The starting design was a four-helix minibinder of 104 residues that had no reliably predicted position on its target, the protein with UniProt accession Q56419. All structures and effects on binding described here were computed by a predictive model, and none was measured.

Target sequence: MEGRTLEEVQEEVFKRHGVLVPKKELEDLAKALEEAGLLLTEKVEARLKEEEEKLKRERPMRLAGLSYPEGEREARAFLEAFRASYPGEGEEARVLLMPHLEPSRVPEVYGAALAALEKTPPPERIYLVGVAHRPLKEKAAALPVPFQTPFGPALPDLPALQALDALLPFELFNTPLAFREEHSLELPLFFLKGRFPEARVLPLLVARRSPELGEALKVVLRDFPGLLVLAVDLSHVGPRFGDTPLTRTLAEEARRRDLGFLERLAEGEPEAALAFLGANPTRIDGVEVVASLLPLLRERKGKVLAHRLDLEAPTLSAVGAGTLVL

Starting binder sequence: SMEEKIRELAEKLAKLAQELAELAAQGEDPEELEKKMEEFIRVVLELYELTKEKNNPEAEYWLEQTIELVWEFLDAFREGNVEDAVEELMYIAEAAEWLAEALS

Here is the predicted structure of the unmutated complex.
């Protein structure tokens, strides 16, 4: 390990990710960091503190104009196009599993979610549970502020959020910065707010399995009924995720694992779904969400509406996405 | 054990990420910064080799997230976004600590 040259390190990085980091770029970073000096870290910390204070008041759109249109009229047309990409009918959901992958990559999977929402009575509130892509101070977190969308602000359900916080052994409102760029909430929320403009939202992130979150949510849902949404992606395979290059056989296996997982969830057997994944190496970013929410998933039967394994040819990698109603 | 090796590498990565951020803040020793960057990349590569190994679900998740954050760091670095690169180092340190804790 020690004693490798910079060039050897660059070539190893290239081989594993298809990305070359030239020695000059490393040298340029070192020079840039040196020239910035002591003030760089203080400047970053000050910026993060300022952004944290803003996030205590509202969460602005980060992906408008990138993943979905900024204007409301264009956003409604966007929703209609995604619904049309799924020709099937939905089913009423008490629990909806849907992706947070870039929508244009898996349009029929989001379309299936819209089809399910068409069959679902407008809820008073939505428990939107995403996957933290940045560390949290605790196993889970919430941000009790309006989330901006092209359809207007998604308002927080403050009484339900406060009830949830009171039941947990940790402070629920603990990491505002983790929400700043969290697409696992923003992308599903666009679709949910477009279909249920009057619903309030509980925007939740899970970083690590939290059985206490699932037990607390079971209690809160009795007093504050609503739609539970698991905003999770499925298999992550290939070099982008620290795995071997994707082959046709590995893609077929990933597809089978995703469907086997979803079908066991659809039978109301979430522990069996988790155990099924344990037999094969795969990375599903939704595992921590499912493992946290077992009390809410047990004995709920439903249906898999859609699945796609989205292939990323340049990286020889793939991400699975699915829509499940329970 | 394999889990112990991953834990030790995660602890080392967290320390290296913190040291890189601190050396950047001091701005006094470019040779030391470059050496720490090379060591950081070597540890990342060793963790990357171990991502195929089965371990507990929390560790598997945070191992994957640590590697993804490293790629975000390298992208910011390649684009010349020094402030973003330093921010990513702070997140890498925290993610690696969570990974090590999951394996405790």
């Amino acid at each position: 390990m020690e004693g490798r040259t910079l060039e050897e390190v660059q070539e190893e990085v290239f081989k594993r990710h298809g990305v070359l980091v030239p020695k000059k770029e490393l040298e340029d970073l070192a020079k840039a960091l040196e020239e910035a000096g002591l003030l760089l870290t203080e400047k970053v910390e000050a910026r993060l503190k300022e952004e944290e204070e803003k996030l205590k008041r509202e969460r602005p759109m980060r992906l408008a104009g990138l993943s979905y249109p900024e204007g409301e009229r264009e956003a409604r047309a966007f929703l209609e196009a995604f619904r049309a990409s799924y020709p099937g009918e939905g089913e009423e959901a008490r629990v909806l599993l849907m992706p947070h992958l870039e929508p244009s990559r898996v349009p029929e999977v989001y379309g299936a979610a819209l089809a399910a929402l068409e069959k679902t009575p407008p809820p008073e509130r939505i428990y939107l549970v995403g996957v933290a892509h940045r560390p949290l101070k605790e196993k889970a977190a919430a941000l009790p502020v309006p989330f901006q969308t092209p359809f207007g602000p998604a308002l927080p359900d403050l009484p339900a959020l406060q009830a949830l916080d009171a039941l947990l052994p940790f402070e629920l409102f603990n990491t505002p910065l983790a929400f700043r760029e969290e697409h696992s909430l923003e992308l599903p929320l666009f679709f949910l707010k477009g279909r249920f403009p009057e619903a309030r939202v509980l925007p939740l992130l899970v970083a690590r399995r939290s059985p206490e979150l699932g037990e607390a949510l079971k209690v809160v849902l009795r007093d504050f009924p609503g739609l539970l949404v698991l905003a999770v992606d499925l298999s992550h395979v290939g070099p982008r995720f620290g795995d071997t290059p994707l082959t046709r056989t590995l893609a077929e296996e990933a597809r089978r694992r995703d469907l086997g997982f979803l079908e066991r969830l659809a039978e109301g057997e979430p522990e069996a779904a988790l155990a099924f994944l344990g037999a094969n190496p795969t990375r599903i970013d939704g595992v921590e969400v499912v493992a946290s929410l077992l009390p809410l998933l047990r004995e709920r039967k439903g249906k898999v509406l859609a699945h796609r394994l989205d292939l990323e040819a340049p990286t020889l990698s793939a991400v699975g996405a699915g829509t499940l109603v329970l | 054990s394999m889990e112990e090796k991953i834990r030790e590498l995660a602890e080392k990565l967290a320390k290296l990420a913190q040291e890189l951020a601190e050396l950047a803040a001091q701005g006094e020793d470019p040779e030391e910064l470059e050496k720490k960057m090379e060591e950081f990349i070597r540890v990342v590569l060793e963790l990357y080799e171990l991502t195929k190994e089965k371990n507990n679900p929390e560790a598997e998740y945070w191992l994957e997230q640590t590697i993804e954050l490293v790629w975000e760091f390298l992208d910011a670095f390649r684009e010349g976004n020094v402030e973003d690169a330093v921010e990513e180092l702070m997140y890498i340190a925290e993610a690696a600590e969570w990974l090590a804790e999951a394996l405790s």

The first design introduced Tyr48His/Thr51Asp/Gln65Met/Glu88Leu/Trp98Phe into the binder. On this prediction, the mutations would make binding stronger, and all five were kept. The binder now had a defined position, with His48 against target His17 and Gly242, Met65 along target His133, Arg134 and Pro135, and Phe98 on the same proline. Asp51 and Leu88 only grazed the target. Nonpolar side chains suit a proline ring, but no single mutation could be given the credit.

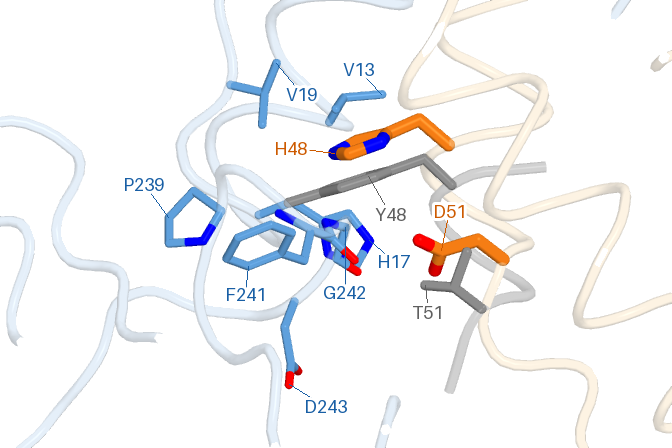
Tyr48His and Thr51Asp, with old side chains in gray, new ones in orange, and target residues including His17, Phe241 and Gly242 in blue. Only one of the repeated predictions is pictured each time, with dashes for its possible hydrogen bonds; the text follows the consensus of the predictions, so the two can differ.

With Met37Leu/Glu64Gln added, the complex was predicted to form about as readily, and the pair was not kept. Leu37 retained target Leu29 and exchanged target Leu33 for Leu26. Neutral Gln64 replaced a salt bridge to target Arg283 with a hydrogen bond. Each position had traded one interaction for a related one.

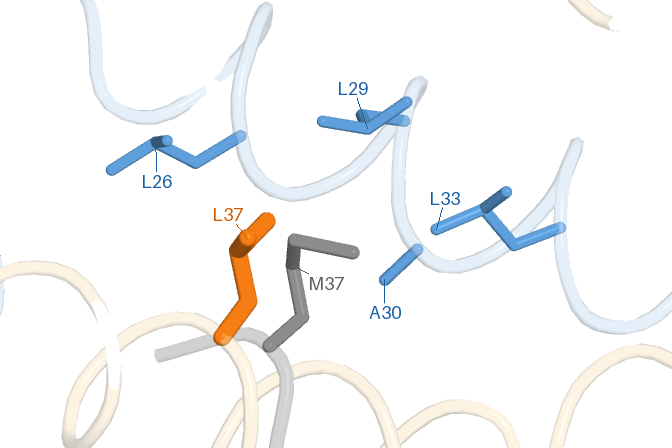
Met37Leu beside target Leu26, Leu29, Ala30 and Leu33.

When Met37Leu/His48Tyr/Glu79Lys was modeled, the complex was essentially unaffected, so the best design so far stood. The larger Tyr48 reached target Val13 and Val19 and hydrogen-bonded to the backbone of target Pro239 and Arg240. Leu37 lay on target Leu26, Leu29 and Ala30, while position 79 made no lasting contact. Binder Glu64 lost its salt bridge, so gains and losses may have canceled.

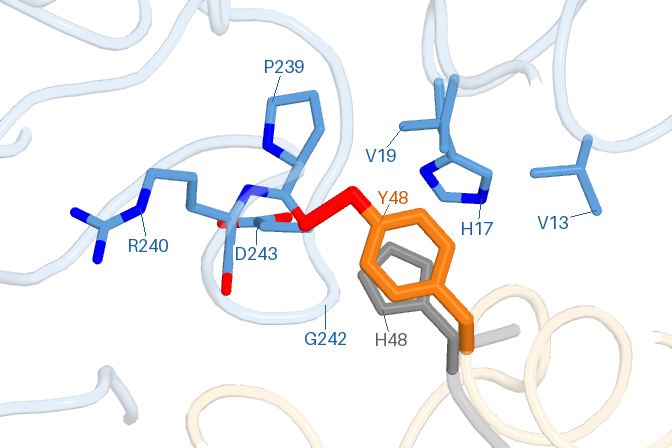
His48Tyr among target Val13, His17, Val19, Pro239 and Arg240.

Pro30Arg/Phe77His/Glu83Trp probably made for a worse binder in the model and was dropped. Trp83 could not form the salt bridges that glutamate had made with target Lys43 and Arg47. The more polar His77 lost target Ala32, though it bonded to the backbone of target Glu25, and Arg30 only brushed target Glu34, where proline had rested. The whole binder also shifted, making the cause hard to assign.

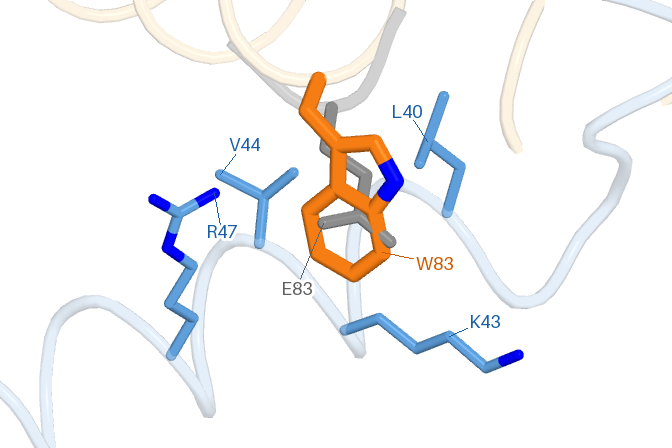
Glu83Trp beside target Leu40, Lys43, Val44 and Arg47.

Ala25Ser/His48Tyr was predicted to make binding far stronger, and this became the best design so far. Ala25 had shared a backbone hydrogen bond with target Leu38; Ser25 made one with target Leu39 and added bonds to target Thr41. Tyr48 kept the histidine's contacts, covered target Val13 and Val19, and bonded to the backbone of target Pro239, as suits a ring tipped with a hydroxyl. Tyrosine had brought no net gain alongside other mutations, however, so the credit belonged to the pair.

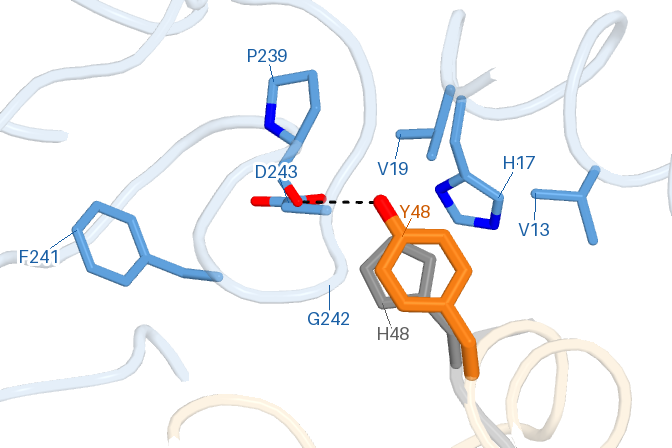
His48Tyr with target Val13, His17, Val19, Pro239 and Gly242.

After Ser25Gly/Leu33Ile/Glu34Lys/Phe98Arg, the complex was expected to form about as readily as before, and the set was discarded. Gly25 replaced the serine's bonds with a backbone bond to target Gly37, and Ile33 lost target Ala30. Lys34 removed a negative charge from beside target Glu27. Arg98 bonded to the backbone of target Leu136 but brought a positive charge near target Arg208.

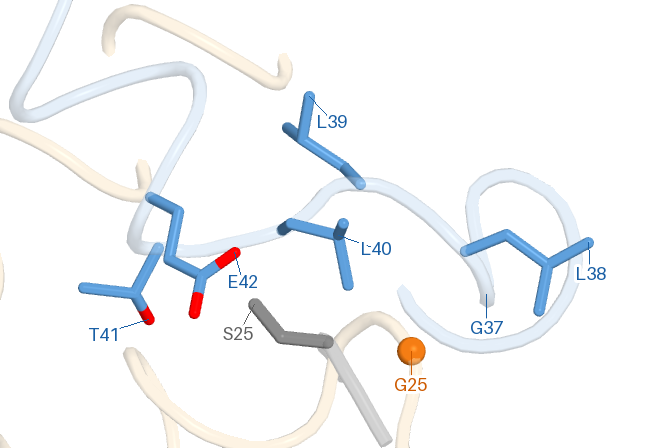
Ser25Gly beside the target stretch from Gly37 to Glu42.

Lys52Arg left the modeled complex about as stable and was not adopted. Neither side chain made a lasting target contact from this loop position, and the charge stayed the same.

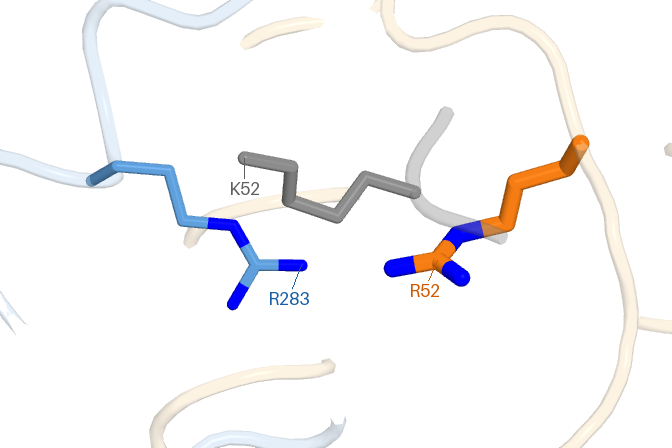
Lys52Arg with target Arg283, the old binder superimposed on the new pose.

Against the target, Met37Leu/Glu64Gln/Leu74Met made for a worse predicted binder and was set aside. Leu37 added target Leu26, and Met74 settled on target Val21, Glu25 and Leu29, where leucine had only skimmed the valine. Yet Gln64 gave up the salt bridge to target Arg283, and binder Ala24, Leu33 and Glu38 each lost a contact. More packing at the mutated positions did not mean a better interface overall.

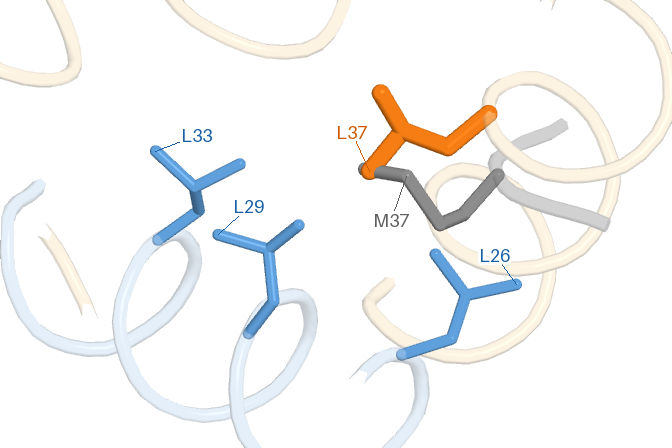
Met37Leu near target Leu26, Leu29 and Leu33, the old binder superimposed on the new pose.

According to the prediction, Ser25Gly/Glu34Lys/Phe98Arg would make binding slightly stronger, and all three were carried forward. Gly25 and Lys34 touched the target only lightly, and Arg98 again lay near target Arg208. Relief of the repulsion from target Glu27 may have helped, and the serine's hydrogen bonds were evidently dispensable. The same set with Leu33Ile had brought no gain, suggesting a small preference for leucine at binder position 33.

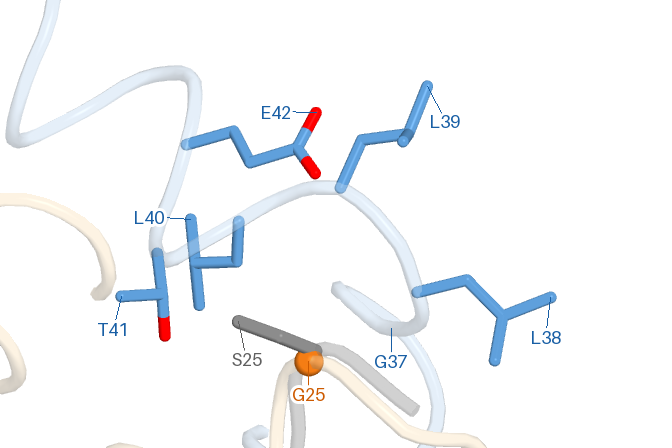
Ser25Gly with target Gly37, Leu38, Leu39 and Thr41.

When the binder underwent Met37Leu alone, its complex was predicted to form less readily, so methionine stayed. Met37 had spanned target Leu29 and Leu33, whereas Leu37 reached only the former. The longer, more flexible methionine apparently fitted this hydrophobic patch better in this setting. Binder Ala21 also lost its hydrogen bond to target Thr41.

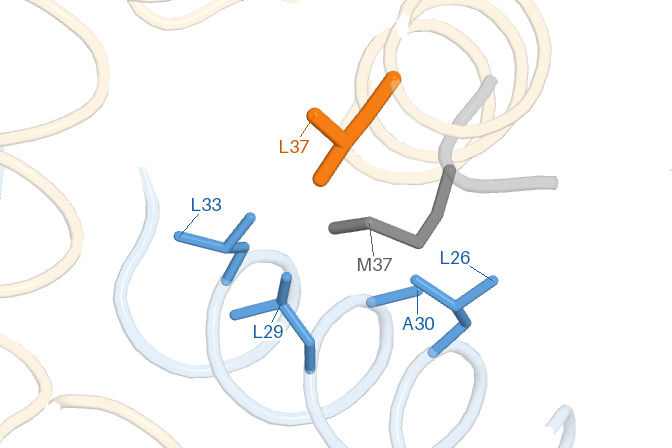
Met37Leu with target Leu26, Leu29, Ala30 and Leu33.

When Tyr61Trp/Glu94Leu was modeled, the complex was greatly destabilized, and the design was rejected. Tyr61 had lain against target Ala207 and Arg208. The bulkier Trp61 kept the alanine but left the arginine for target Val131 and Glu288. Leu94 touched target Pro135 as glutamate had. Contacts also changed along the binder's second helix, so the larger ring may have disturbed the overall fit, although the lost charge at position 94 could also have mattered.

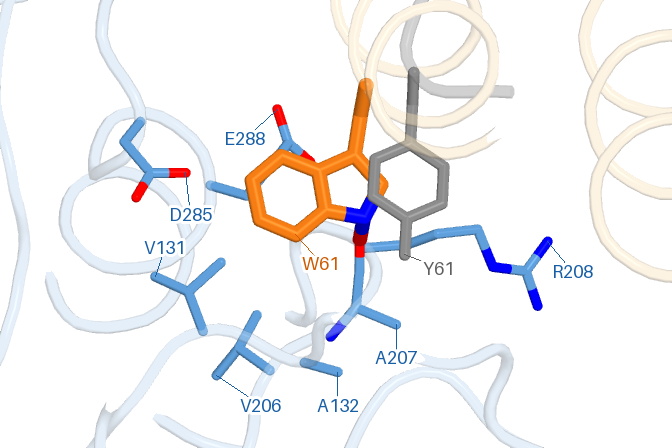
Tyr61Trp among target Val131, Ala207, Arg208 and Glu288.

Met37Leu/Lys52Arg/Glu94Asp made for an essentially unchanged binder in the model and was not retained. Leu37 exchanged target Leu33 for Ala30, Arg52 found no steady partner, and the shorter Asp94 still reached target Pro135. A new salt bridge between binder Lys12 and target Glu2 may have helped offset packing lost elsewhere.

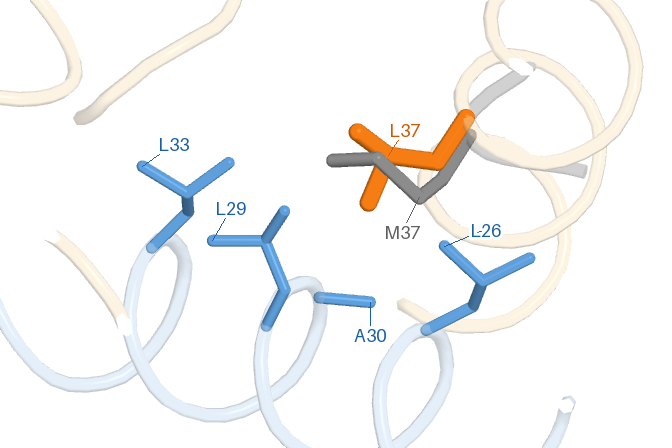
Met37Leu alongside target Leu26, Leu29, Ala30 and Leu33.

Glu64Gln/Leu88Met was computed to make binding slightly stronger and gave the new best design so far. Met88 rested on target Arg134, which leucine had scarcely reached, while Gln64 lost the salt bridge to target Arg283 and kept only a glancing contact. Earlier designs containing Glu64Gln had not improved, so the methionine's reach was a plausible explanation, though it was never tested alone.

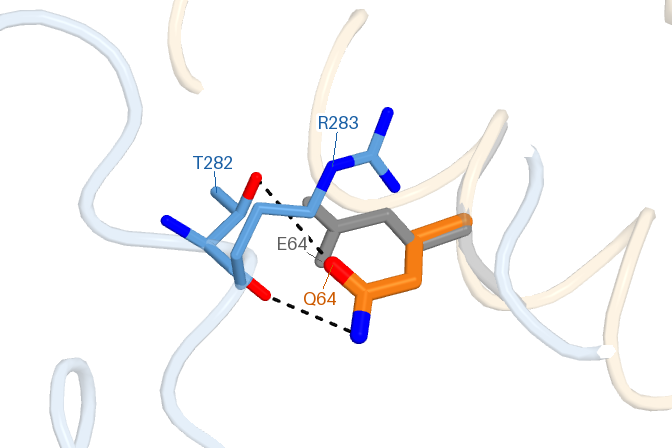
Glu64Gln beside target Thr282 and Arg283.

With Lys52Arg on this new background, the complex was predicted to form about as readily, and lysine was retained. Unlike lysine, Arg52 hydrogen-bonded to the backbone of target Phe241 and Pro281 and lay against target Thr282. Meanwhile binder Lys34 lost a salt bridge with target Glu27, perhaps canceling the benefit.

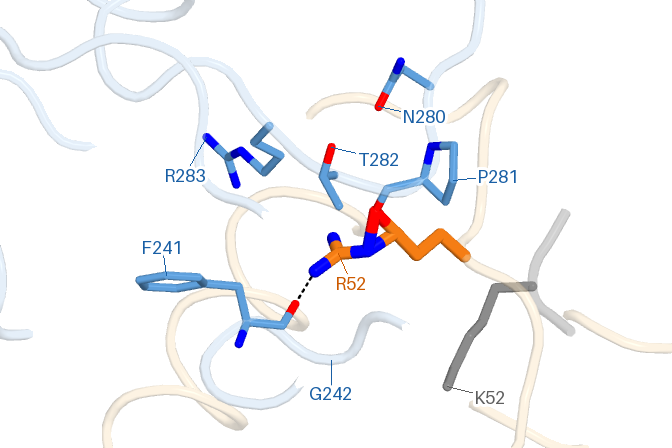
Lys52Arg with target Phe241, Pro281, Thr282 and Arg283.

Modeling Lys52Arg/Leu74Met left the complex practically unaffected, and neither mutation was kept. Arg52 again bonded to the backbone of target Phe241, but sat near the like charge of target Arg283. Met74, like the leucine before it, made only light contact around target Val21.

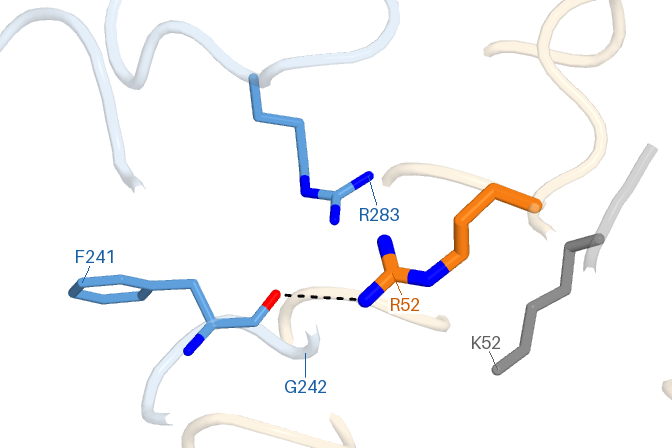
Lys52Arg near target Phe241, Gly242 and Arg283.

Against the target, Met37Leu/Val44Phe made for a slightly better predicted binder, and both mutations were kept. Leu37 covered target Leu26, Leu29 and Ala30, where methionine had by now touched only Leu29, and binder Glu49 gained a salt bridge with target Arg16. Neither residue at binder position 44 held a target contact. Since Met37Leu alone had been unfavorable in an earlier background, Phe44 may have acted indirectly, by adjusting packing within the binder.

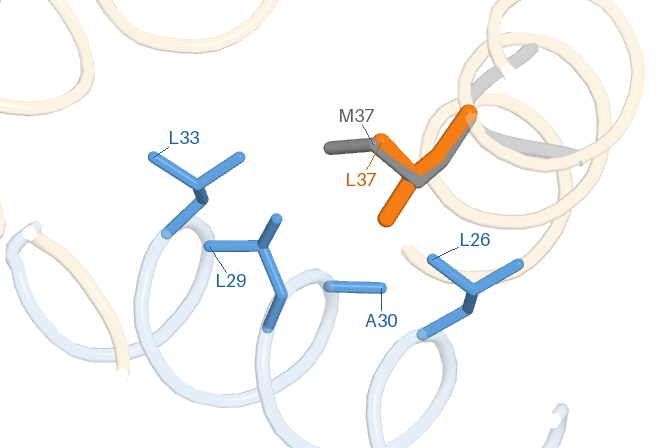
Met37Leu next to target Leu26, Leu29, Ala30 and Leu33.

Glu60Asp/Leu74Met was predicted to make binding little different and was not adopted. Asp60 formed a salt bridge with target Arg283 that Glu60 had lacked, but binder Glu68 lost its own bridge to that arginine, which in effect just changed partners. Met74 only brushed target Val21, Glu25 and Leu29, whereas leucine had sat against the valine.

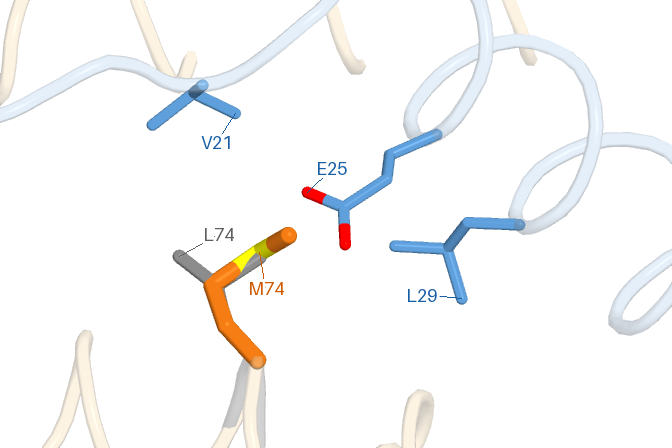
Leu74Met beside target Val21, Glu25 and Leu29.

The best design overall was the one produced by Met37Leu/Val44Phe. It differed from the start by Ala25Gly/Glu34Lys/Met37Leu/Val44Phe/Thr51Asp/Glu64Gln/Gln65Met/Glu88Met/Trp98Arg, had a confidently modeled interface, and was predicted to bind far better.

Final binder sequence: SMEEKIRELAEKLAKLAQELAELAGQGEDPEELKKKLEEFIRVFLELYELDKEKNNPEAEYWLQMTIELVWEFLDAFREGNVEDAVEMLMYIAEAAERLAEALS

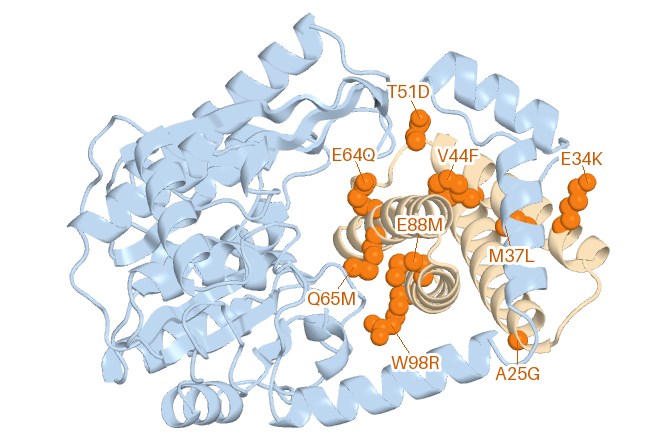
The whole final complex, with the target in pale blue, the binder in pale orange and side chains that differ from the start as orange spheres.

Taken together, the predictions favored a binder that laid nonpolar side chains along the target's helices. Binder Leu37, Ile41, Leu45, Phe73 and Phe77 covered a surface including target Leu6, Val13, Leu26 and Leu29, with the choice of leucine or methionine at position 37 depending on context. Binder Tyr48 and Trp71 combined aromatic packing with hydrogen bonds to the backbone of target Pro239 and Arg240. Around target Arg134 and Pro135, the favored design placed flexible methionines at positions 65 and 88 and aromatic rings at 62 and 91. A small residue at binder position 25 lay close to the backbone near target Leu39.

Complementary charges completed the modeled interface. Binder Glu83, Asp84 and Glu87 faced target Arg47, acids at 46, 49, 58, 68, 72 and 75 met other target arginines, and Lys34 paired with target Glu27. Many of these nonpolar and charged positions were never varied, so their roles rested on the modeled structure alone.

The predictions argued most strongly against tryptophan at 61 combined with leucine at 94, and more tentatively against the set that removed binder Pro30, Phe77 and Glu83. They gave no advantage to designs with arginine at 52 or methionine at 74, where new local contacts came with losses elsewhere in the interface.